The starting design is a 94-residue minibinder that lays its first helix across a largely hydrophobic face of platelet-activating factor acetylhydrolase IB subunit alpha1, a chordate protein.

Target sequence: MNAEDPNPAATPTPCEDIQGDGRWMSLHQRFVSDSKDKEPEVLFVGDSLIQLMHQFGIWRQLFSPLHALNFGVGGDATQHVLWRLSNGELDNISPKVVVLWVGTNNHGHNPEQICNGILAIIQVIKNKLPNAQTLVLGLLPRGKMPNPLRERNAKVNQLVQEAVSSLPHQHCFDVSSYA

Starting binder sequence: MSDDFDDDDFNSPDRIFNDANIMMFLIEMEEADDEEFEAIYDDFEPEVRKMRHQSHLDEAEKMIKMLMKETKSKTTKKRAQKFIKAVKKAKKSR

Backbone model:
Amino acid sequence: MNAEDPNPAATPTPCEDIQGDGRWMSLHQRFVSDSKDKEPEVLFVGDSLIQLMHQFGIWRQLFSPLHALNFGVGGDATQHVLWRLSNGELDNISPKVVVLWVGTNNHGHNPEQICNGILAIIQVIKNKLPNAQTLVLGLLPRGKMPNPLRERNAKVNQLVQEAVSSLPHQHCFDVSSYA
Amino acid sequence: MSDDFDDDDFNSPDRIFNDANIMMFLIEMEEADDEEFEAIYDDFEPEVRKMRHQSHLDEAEKMIKMLMKETKSKTTKKRAQKFIKAVKKAKKSR
């Protein structure tokens, strides 16, 4: 049995600047700046699916009155979110609730790696925002049935639910799709 | 009384979770092709059937109707109507 390698899904990693335009880092720096100037009651964190939420009238009606911040970045995997939250995006805010939705973009990772990546993000949120409750949204089916991505995402949801339900309750954590 | 704990507070984490969860389904169903939508609907229907608070079901219906008013897509309107039927069925089967 090999010595275990670090889990890439749980290793804080900035996104590679493949297009050479610095867009990912610029978005991150804007979020850090927003965190210094705003006092959100709710924070949304994740990939393009989170990013899209703020474009809907629903957001303006339900979440803007809570001064919600949206830290969604298109294409992000768990390790990219983990890096951003470890590098300033949480340092100056005290939201009551953090909504986390990430994991579908962890290409090449197995469900256990992705689950541990999500748990690492939860731990960073707990450490930096000890009074916040983290709400984890489940990964929905992607692509046509049957396919490995749908099976992977379902297994991730199961593993995360099991892991969160066994944590000591000093800060409330909820797993999506089951409240 | 119906539950050990009343969590219908407007700003409660349970309400925020319900709203975010419904919004997740609305985003995904708008982006989906027809086969993906069938899978999304199969997850959506049990989720609303499990909702125990009428106020959460009322909020879900309101959110879906807001999307229907905003969208220009006939496909999205048809899918949203299917979601509304599922919510109304869940409200009826208390």
């Amino acid at each position: 049995m090999n010595a275990e390698d670090p889990n890439p899904a749980a290793t804080p990693t900035p996104c590679e600047d493949i297009q050479g335009d610095g867009r990912w880092m610029s978005l991150h720096q804007r979020f850090v700046s927003d965190s210094k100037d705003k006092e959100p009651e709710v924070l949304f964190v994740g990939d393009s699916l989170i990013q899209l939420m703020h474009q809907f009238g629903i957001w303006r009606q339900l979440f803007s009155p809570l001064h919600a911040l949206n830290f969604g970045v298109g294409g992000d995997a768990t390790q990219h979110v983990l890096w951003r939250l470890s590098n300033g995006e949480l340092d100056n805010i005290s939201p009551k609730v953090v909504v986390l939705w990430v994991g579908t973009n962890n290409h090449g990772h197995n469900p256990e790696q992705i689950c541990n990546g999500i748990l690492a993000i939860i731990q960073v949120i707990k450490n930096k925002l000890p009074n916040a409750q983290t709400l984890v949204l489940g990964l929905l089916p992607r692509g046509k049935m049957p396919n490995p991505l749908r099976e992977r995402n379902a297994k991730v949801n199961q593993l995360v639910q099991e892991a969160v339900s066994s944590l000591p309750h000093q800060h409330c954590f909820d797993v999506s799709s089951y409240a | 009384m119906s539950d050990d704990f009343d969590d219908d507070d407007f700003n409660s984490p349970d309400r925020i979770f319900n709203d975010a969860n419904i919004m997740m389904f609305l985003i995904e169903m708008e982006e989906a092709d027809d086969e993906e939508f069938e899978a999304i609907y199969d997850d959506f229907e049990p989720e609303v059937r499990k909702m125990r608070h009428q106020s959460h079901l009322d909020e879900a219906e309101k959110m879906i109707k807001m999307l229907m008013k905003e969208t220009k897509s006939k496909t999205t309107k048809k899918r949203a109507q299917k979601f509304i039927k599922a919510v109304k069925k869940a409200k009826k089967s208390r």

On helix 1, the binder's Ile16, Phe17 and Ala20 cover target strand residues such as Phe44, Val97 and Leu135. The binder's Met23, Met24 and Ile27 meet the target's Met53, Phe56 and Trp101. Helix 2 touches the target loop from Pro141 to Gly143, and helix 3 runs along target residues Phe56 to Leu62. All structures and binding effects here are computed, not measured. Each mutant is built on and compared with the current lead, initially the starting design. Substitutions are always in the binder, and the partners named for them belong to the target.

The first mutant combines Arg15→Glu and Phe17→Gln on helix 1. Arg15 has no steady partner, while Phe17 rests on Leu135 and Leu137. Predicted affinity falls. Glu15 also stays clear of the target, and Gln17 keeps only Leu135. A polar amide is probably a poor cover for these leucines, though the charge reversal may contribute.

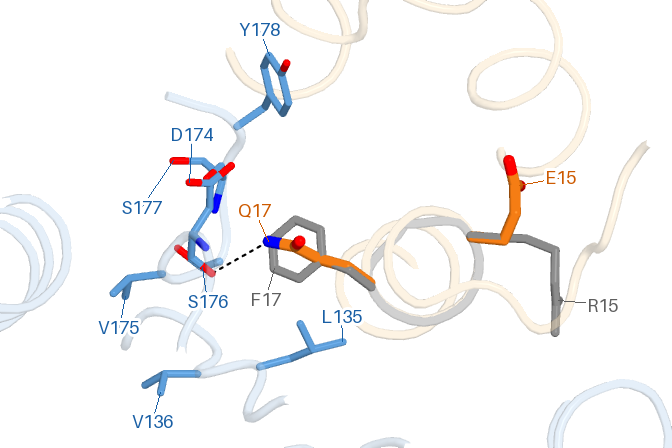
Phe17→Gln and Arg15→Glu with target Leu135, Val136 and Asp174 to Tyr178; old side chains are gray, new ones orange and target residues blue. Only one of the repeated predictions is pictured each time, with dashes for its possible hydrogen bonds; the discussion ignores those that don't recur across predictions.

Met23→Trp comes with Glu70→Asn. Met23 lies among Met53, Phe56, Ile58, Trp59 and Phe63, and Glu70, on helix 3, hydrogen-bonds to the Gly57 backbone. This mutant ranks far lower. Trp23 reaches Trp101 but gives up Phe56 and Trp59, and Asn70 has no lasting contact. A rigid indole may fit this pocket less well than flexible methionine.

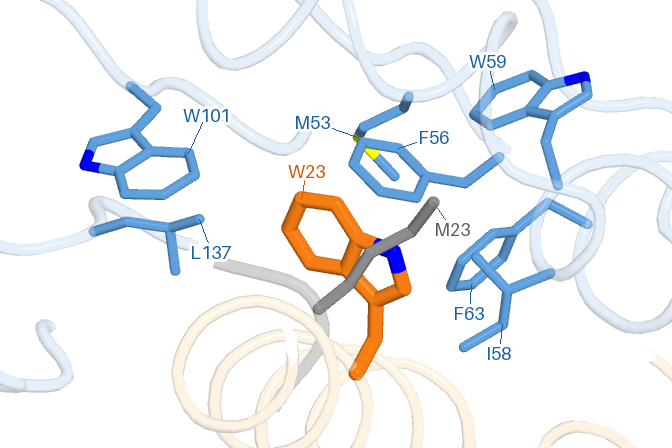
Met23→Trp with target Met53, Phe56, Ile58, Trp59, Phe63 and Trp101.

Ala20→Val changes a residue facing Phe44 and Leu137, and Leu67→Met changes a helix 3 neighbor of Phe56. The pair is expected to hurt. Met67 retains Phe56 and Val20 adds Phe63, Val99 and Leu135, but the binder's Glu28 loses Trp101 and its salt bridge to Arg142, while Met24 leaves Leu140. Extra bulk at position 20 may disturb the seating of the helix farther along.

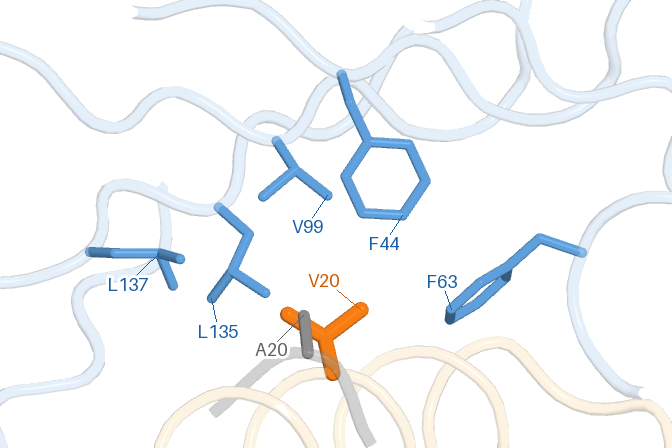
Ala20→Val with target Phe44, Phe63, Val99, Leu135 and Leu137.

Ala20→Thr alters the same contact with Phe44 and Leu137, alongside Lys50→Met at a helix 2 position with no steady partner. The mutant is inferior by the score. Thr20 trades Leu137 for Met53, Met50 only grazes Tyr178, and the binder's Glu28 again loses Trp101, despite some new contacts elsewhere on helix 1. Threonine, branched like valine, may crowd the site.

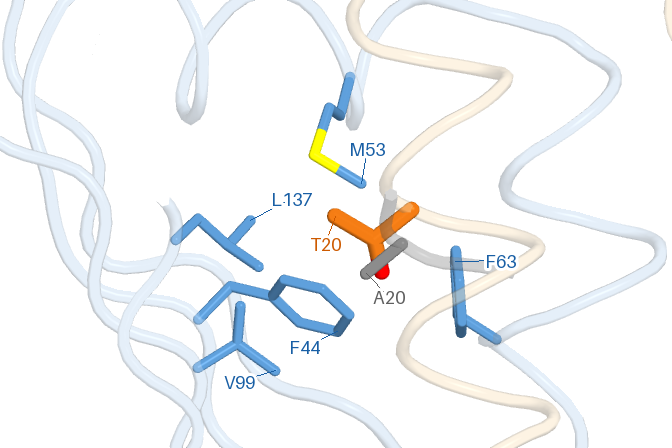
Ala20→Thr with target Phe44, Met53, Phe63, Val99 and Leu137.

Phe17→Tyr and Phe25→Leu replace the helix 1 rings that touch Leu135 and Leu137, and Leu140, respectively. The result comes out behind in the prediction. Tyr17 keeps both leucines and adds His171, whereas Leu25 hardly reaches Leu140. Thinner coverage of Leu140 could be the cost, as could a hydroxyl in a greasy site.

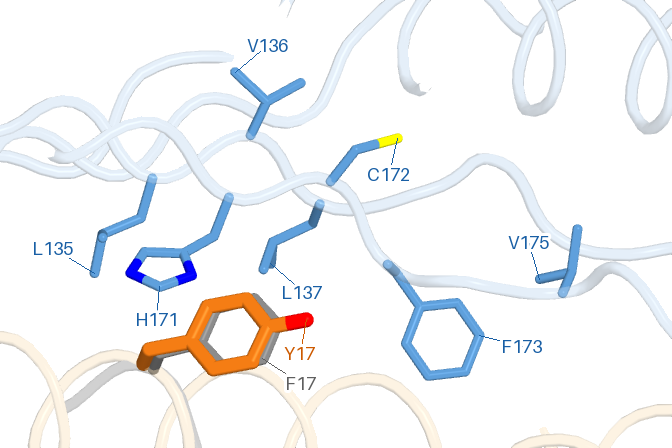
Phe17→Tyr with target Leu135, Leu137, His171 and Phe173.

On helix 3, Glu59→Asp shortens a side chain touching Leu62, and Glu70→Lys replaces the hydrogen-bond partner of Gly57. Predicted affinity is essentially unchanged, and the starting design remains the current lead. Asp59 loses its contact and Lys70 just brushes Gln55. Elsewhere, the binder's Phe10 gains Pro65 and Leu66 and its Asn11 bonds to Glu41, which may offset the losses. The Gly57 bond appears dispensable, at least here.

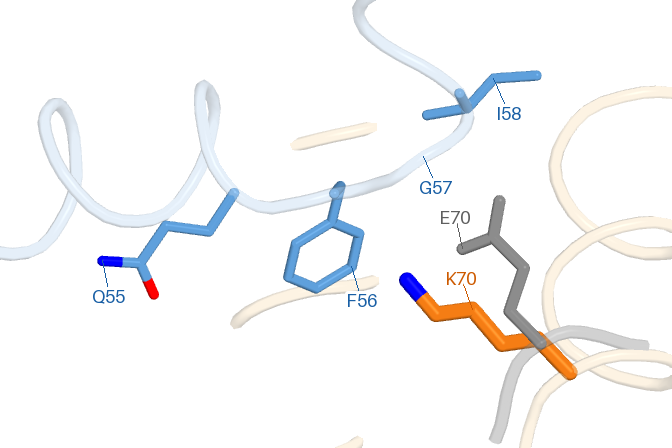
Glu70→Lys with target Gln55, Phe56, Gly57 and Ile58.

Met23→Val changes the residue in the pocket between Met53 and Phe63, and Glu36→Asp shortens a helix 2 residue bonded to the Gly143 backbone. This mutant ranks lower. Asp36 preserves the bond and also touches Arg142, but Val23 holds only Met53. An underfilled pocket is the likelier explanation.

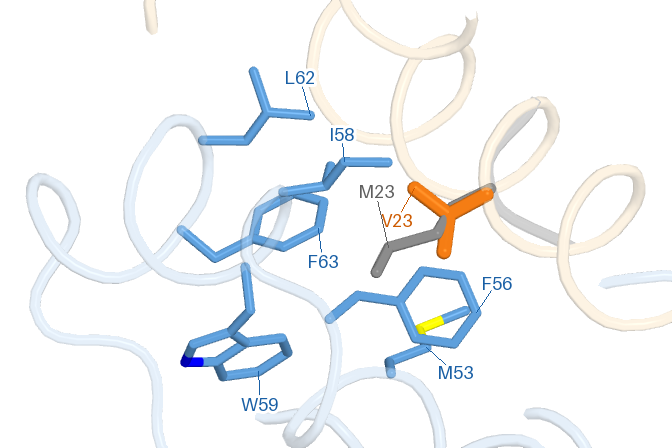
Met23→Val with target Met53, Phe56, Ile58, Trp59, Leu62 and Phe63.

Ala20→Met puts a long side chain where alanine faces Phe44 and Leu137, and Glu70→Arg replaces the partner of Gly57. Predicted affinity falls steeply. The model cannot place the binder reliably, so the new contacts are unknown. Since positively charged lysine was tolerated at position 70, crowding at position 20 is a plausible suspect.

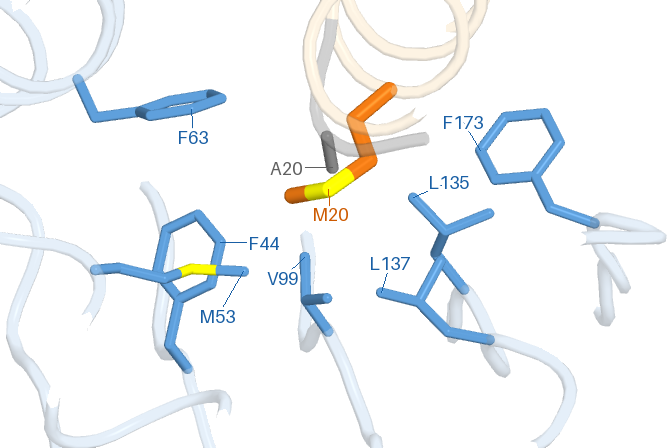
Ala20→Met with target Phe44, Met53, Phe63, Val99, Leu135 and Leu137.

Phe17→Leu removes the ring over Leu135 and Leu137, together with Glu47→Lys at a helix 2 residue that skims Ser177. The combination is expected to hurt. Leu17 retains only Leu135, Lys47 lightly touches Asp174 and Val175, and helix 2 loses nonpolar contact with Pro141 and Gly143. Like glutamine, leucine misses Leu137, suggesting that reach matters at position 17 as well as hydrophobicity.

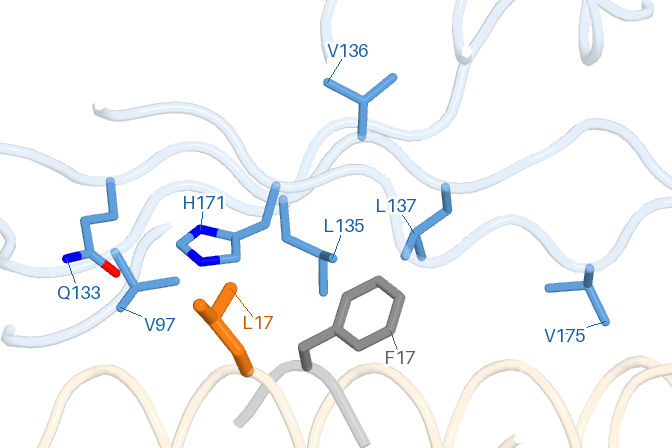
Phe17→Leu with target Val97, Leu135, Leu137 and His171.

Glu47→Leu alters the same light contact with Ser177, while Met63→Tyr replaces a helix 3 residue lying against Ile58 and Leu62. The mutant comes out behind in the prediction. Leu47 finds no steady partner, and Tyr63 keeps both neighbors and adds Gln61. These contacts do not explain the decline.

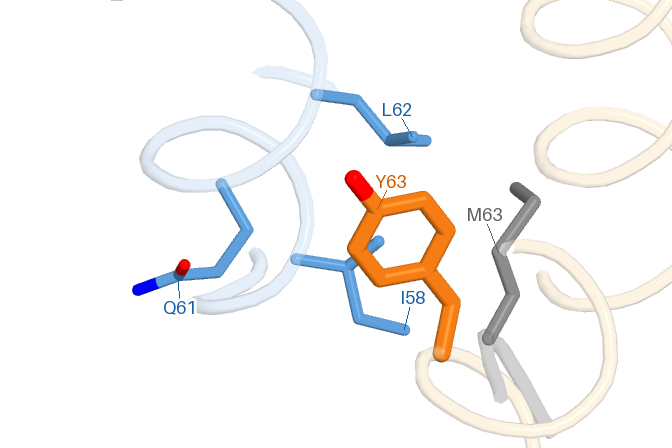
Met63→Tyr with target Ile58, Gln61 and Leu62.

Glu30→Lys reverses the charge of a helix 1 residue beside Phe56, and Glu70→His changes the partner of neighboring Gly57. This design is far inferior by the score. No dependable binding arrangement emerges. Changing both acids at this edge of the site may be disruptive, but their effects cannot be separated.

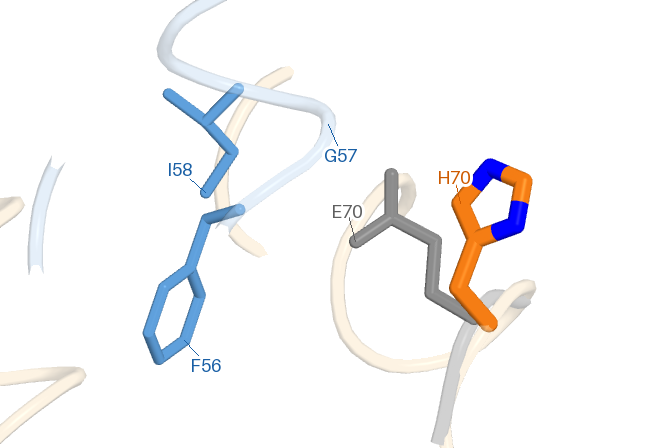
Glu70→His, with the mutant overlaid on the earlier design's pose, beside target Phe56, Gly57 and Ile58.

Phe25→Pro and Glu70→Phe replace the residues touching Leu140 and Gly57. The mutant ranks much lower, and its position on the target is uncertain. Proline lacks the backbone NH needed in mid-helix and could distort the main binding element, while phenylalanine cannot make the side-chain hydrogen bond to Gly57.

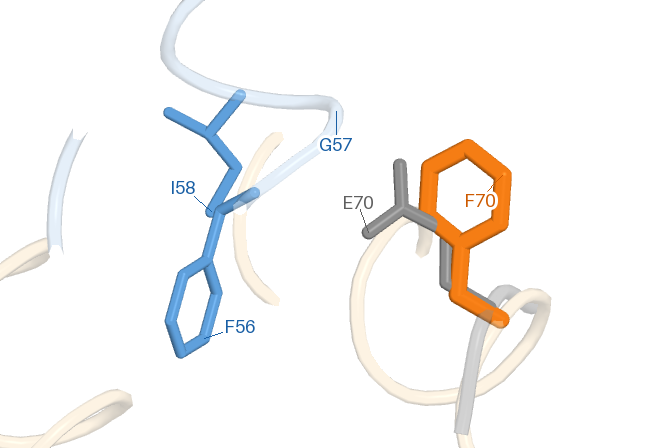
Glu70→Phe, with the mutant superimposed on the earlier design's pose, beside target Phe56, Gly57 and Ile58.

Glu47→Phe and Glu70→Leu put hydrophobic groups in place of the acids near Ser177 and Gly57. Predicted affinity falls. Neither new residue holds a steady contact, and the binder's Ala39 leaves Pro141. The mutant seems to add nonpolar surface without burying it against the target.

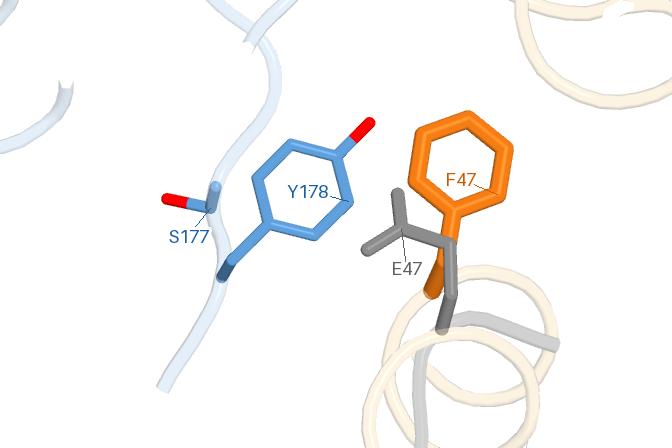
Glu47→Phe with target Ser177 and Tyr178.

Ala20→Thr, facing Phe44 and Leu137, is now paired with Met24→Tyr, where methionine touches Trp101, Leu137 and Leu140. The changes are expected to hurt badly. The binder shifts, leaving Thr20 only loosely in contact and Tyr24 without Leu137. Its Pro13, Asp19 and Glu28 also lose partners. The drop exceeds that of the earlier Thr20 mutant, hinting that tyrosine fits poorly here, although that mutant also carried Met50.

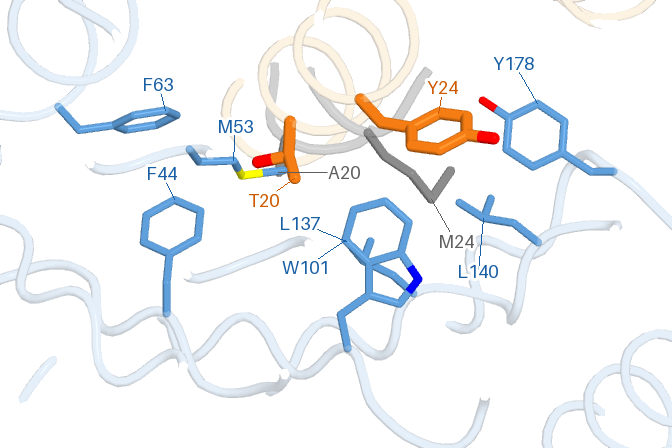
Met24→Tyr and Ala20→Thr with target Phe44, Met53, Phe63, Trp101, Leu137 and Leu140.

Pro13→Val and Asp19→Gln both lie early in helix 1, where Pro13 touches Val97 and Gln133, and Asp19 lies against Leu62 and Phe63. This mutant is superior by the score and becomes the current lead, carrying both substitutions forward. Val13 keeps Gln133 and exchanges Val97 for Leu135, while Gln19 retains both partners. Removing a charge beside hydrophobic residues may ease burial, and valine may suit the strand surface, but neither can be credited alone.

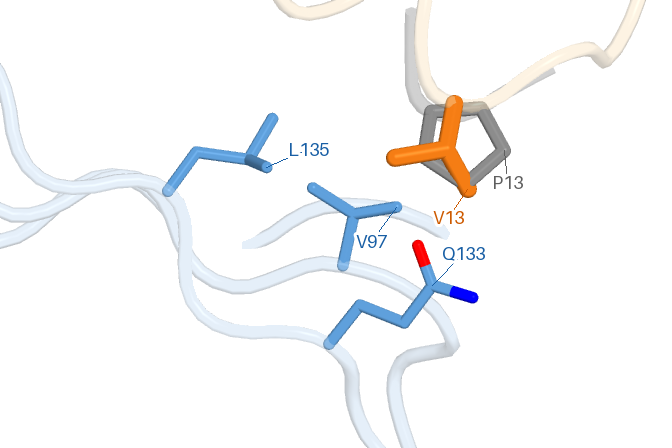
Pro13→Val with target Val97, Gln133 and Leu135.

Val13→Pro reverts the residue touching Gln133 and Leu135, while Glu28→Ala trims a side chain that touches Trp101 and Leu140 and forms the salt bridge with Arg142. The mutant ranks below the current lead. Pro13 resumes its original contacts, Ala28 keeps only Leu140, and the binder's Met24 and Phe25 both lose Leu140. Glu28 probably helps anchor this part of the helix, though the reversion may share the cost.

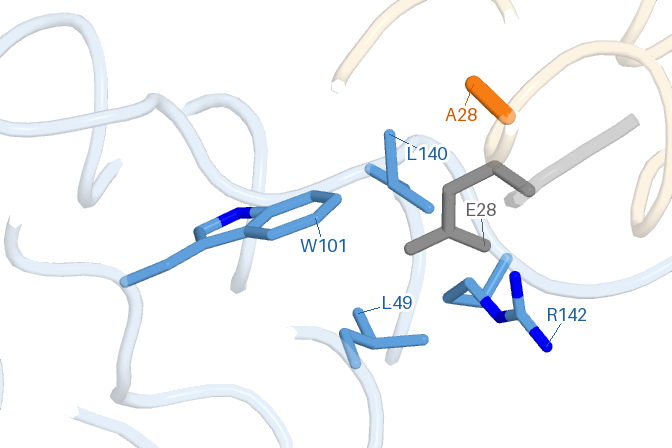
Glu28→Ala with target Leu49, Trp101, Leu140 and Arg142.

Glu36→Tyr and Glu47→Lys both change helix 2. In the current lead, Glu36 touches Arg142 and bonds to the Gly143 backbone, while Glu47 has no steady partner. The mutant comes out far behind in the prediction. Tyr36 touches only Pro141, Lys47 grazes Ser176, and helix 1 loses contacts with Val99, Leu137 and Leu140. An acid likely suits the backbone and nearby arginine of this loop better than a bulky ring.

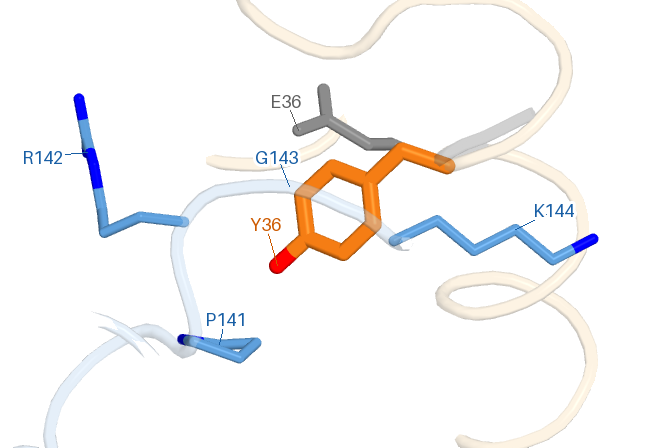
Glu36→Tyr, with the old binder overlaid on the new pose, beside target Pro141, Arg142, Gly143 and Lys144.

Glu47→Tyr changes that unengaged helix 2 residue, and Leu67→Arg replaces a helix 3 contact with Phe56. Predicted affinity rises, and both substitutions enter the current lead. Tyr47 meets Phe173 and Arg67 stays against Phe56. The binder's Phe17 gains His171 and Cys172 while losing Asp174, and its Met24 gains Gly138. Aromatic contact at position 47 and a possible cation–π interaction at position 67 could each contribute. Phenylalanine at 47 found no steady partner in a different background, so a ring alone may not suffice.

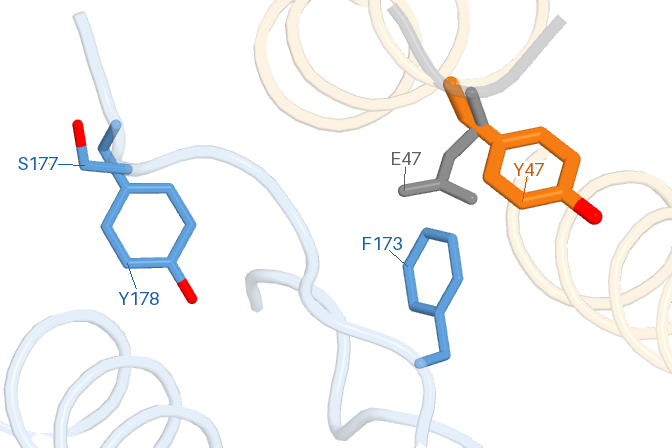
Glu47→Tyr with target Phe173, Ser177 and Tyr178.

This lead is the best design overall, carrying Pro13→Val, Asp19→Gln, Glu47→Tyr and Leu67→Arg. It ranks far above the starting design, and its interface is predicted with confidence.

Final binder sequence: MSDDFDDDDFNSVDRIFNQANIMMFLIEMEEADDEEFEAIYDDFEPYVRKMRHQSHLDEAEKMIKMRMKETKSKTTKKRAQKFIKAVKKAKKSR

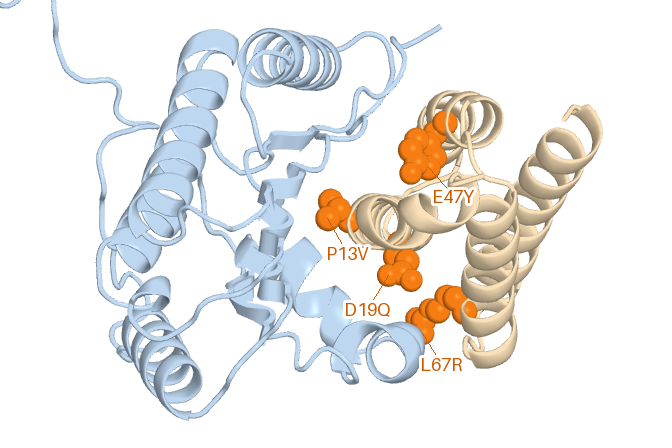
The final complex, with the target pale blue, the binder pale orange and side chains that differ from the start shown as orange spheres.

For this target, the predictions favor a closely fitted hydrophobic helix with acidic anchors beside it, though paired substitutions make each individual preference an inference. Helix 1 carries most of the interface. The favored pattern is phenylalanine at binder position 17 spanning Leu135 and Leu137, small alanine at 20, flexible methionines at 23 and 24, and phenylalanine at 25 over Leu140. Ile16 and Ile27, never varied, extend this nonpolar stripe. The binder's Glu28 pairs with Arg142, and an acid at 36 bonds to the Gly143 backbone.

Around this core, the predictions favor the binder's Val13 together with neutral Gln19, and its Tyr47 against Phe173 together with Arg67 against Phe56. Glutamate is a reasonable choice at 70, since only the lysine mutant kept pace with it. The predictions argue against enlarging position 20, putting large rings at 23, 24 or 36, shrinking 17 or 23, removing the acid at 28, placing proline in the middle of helix 1, and adding hydrophobic groups that find no partner on the target.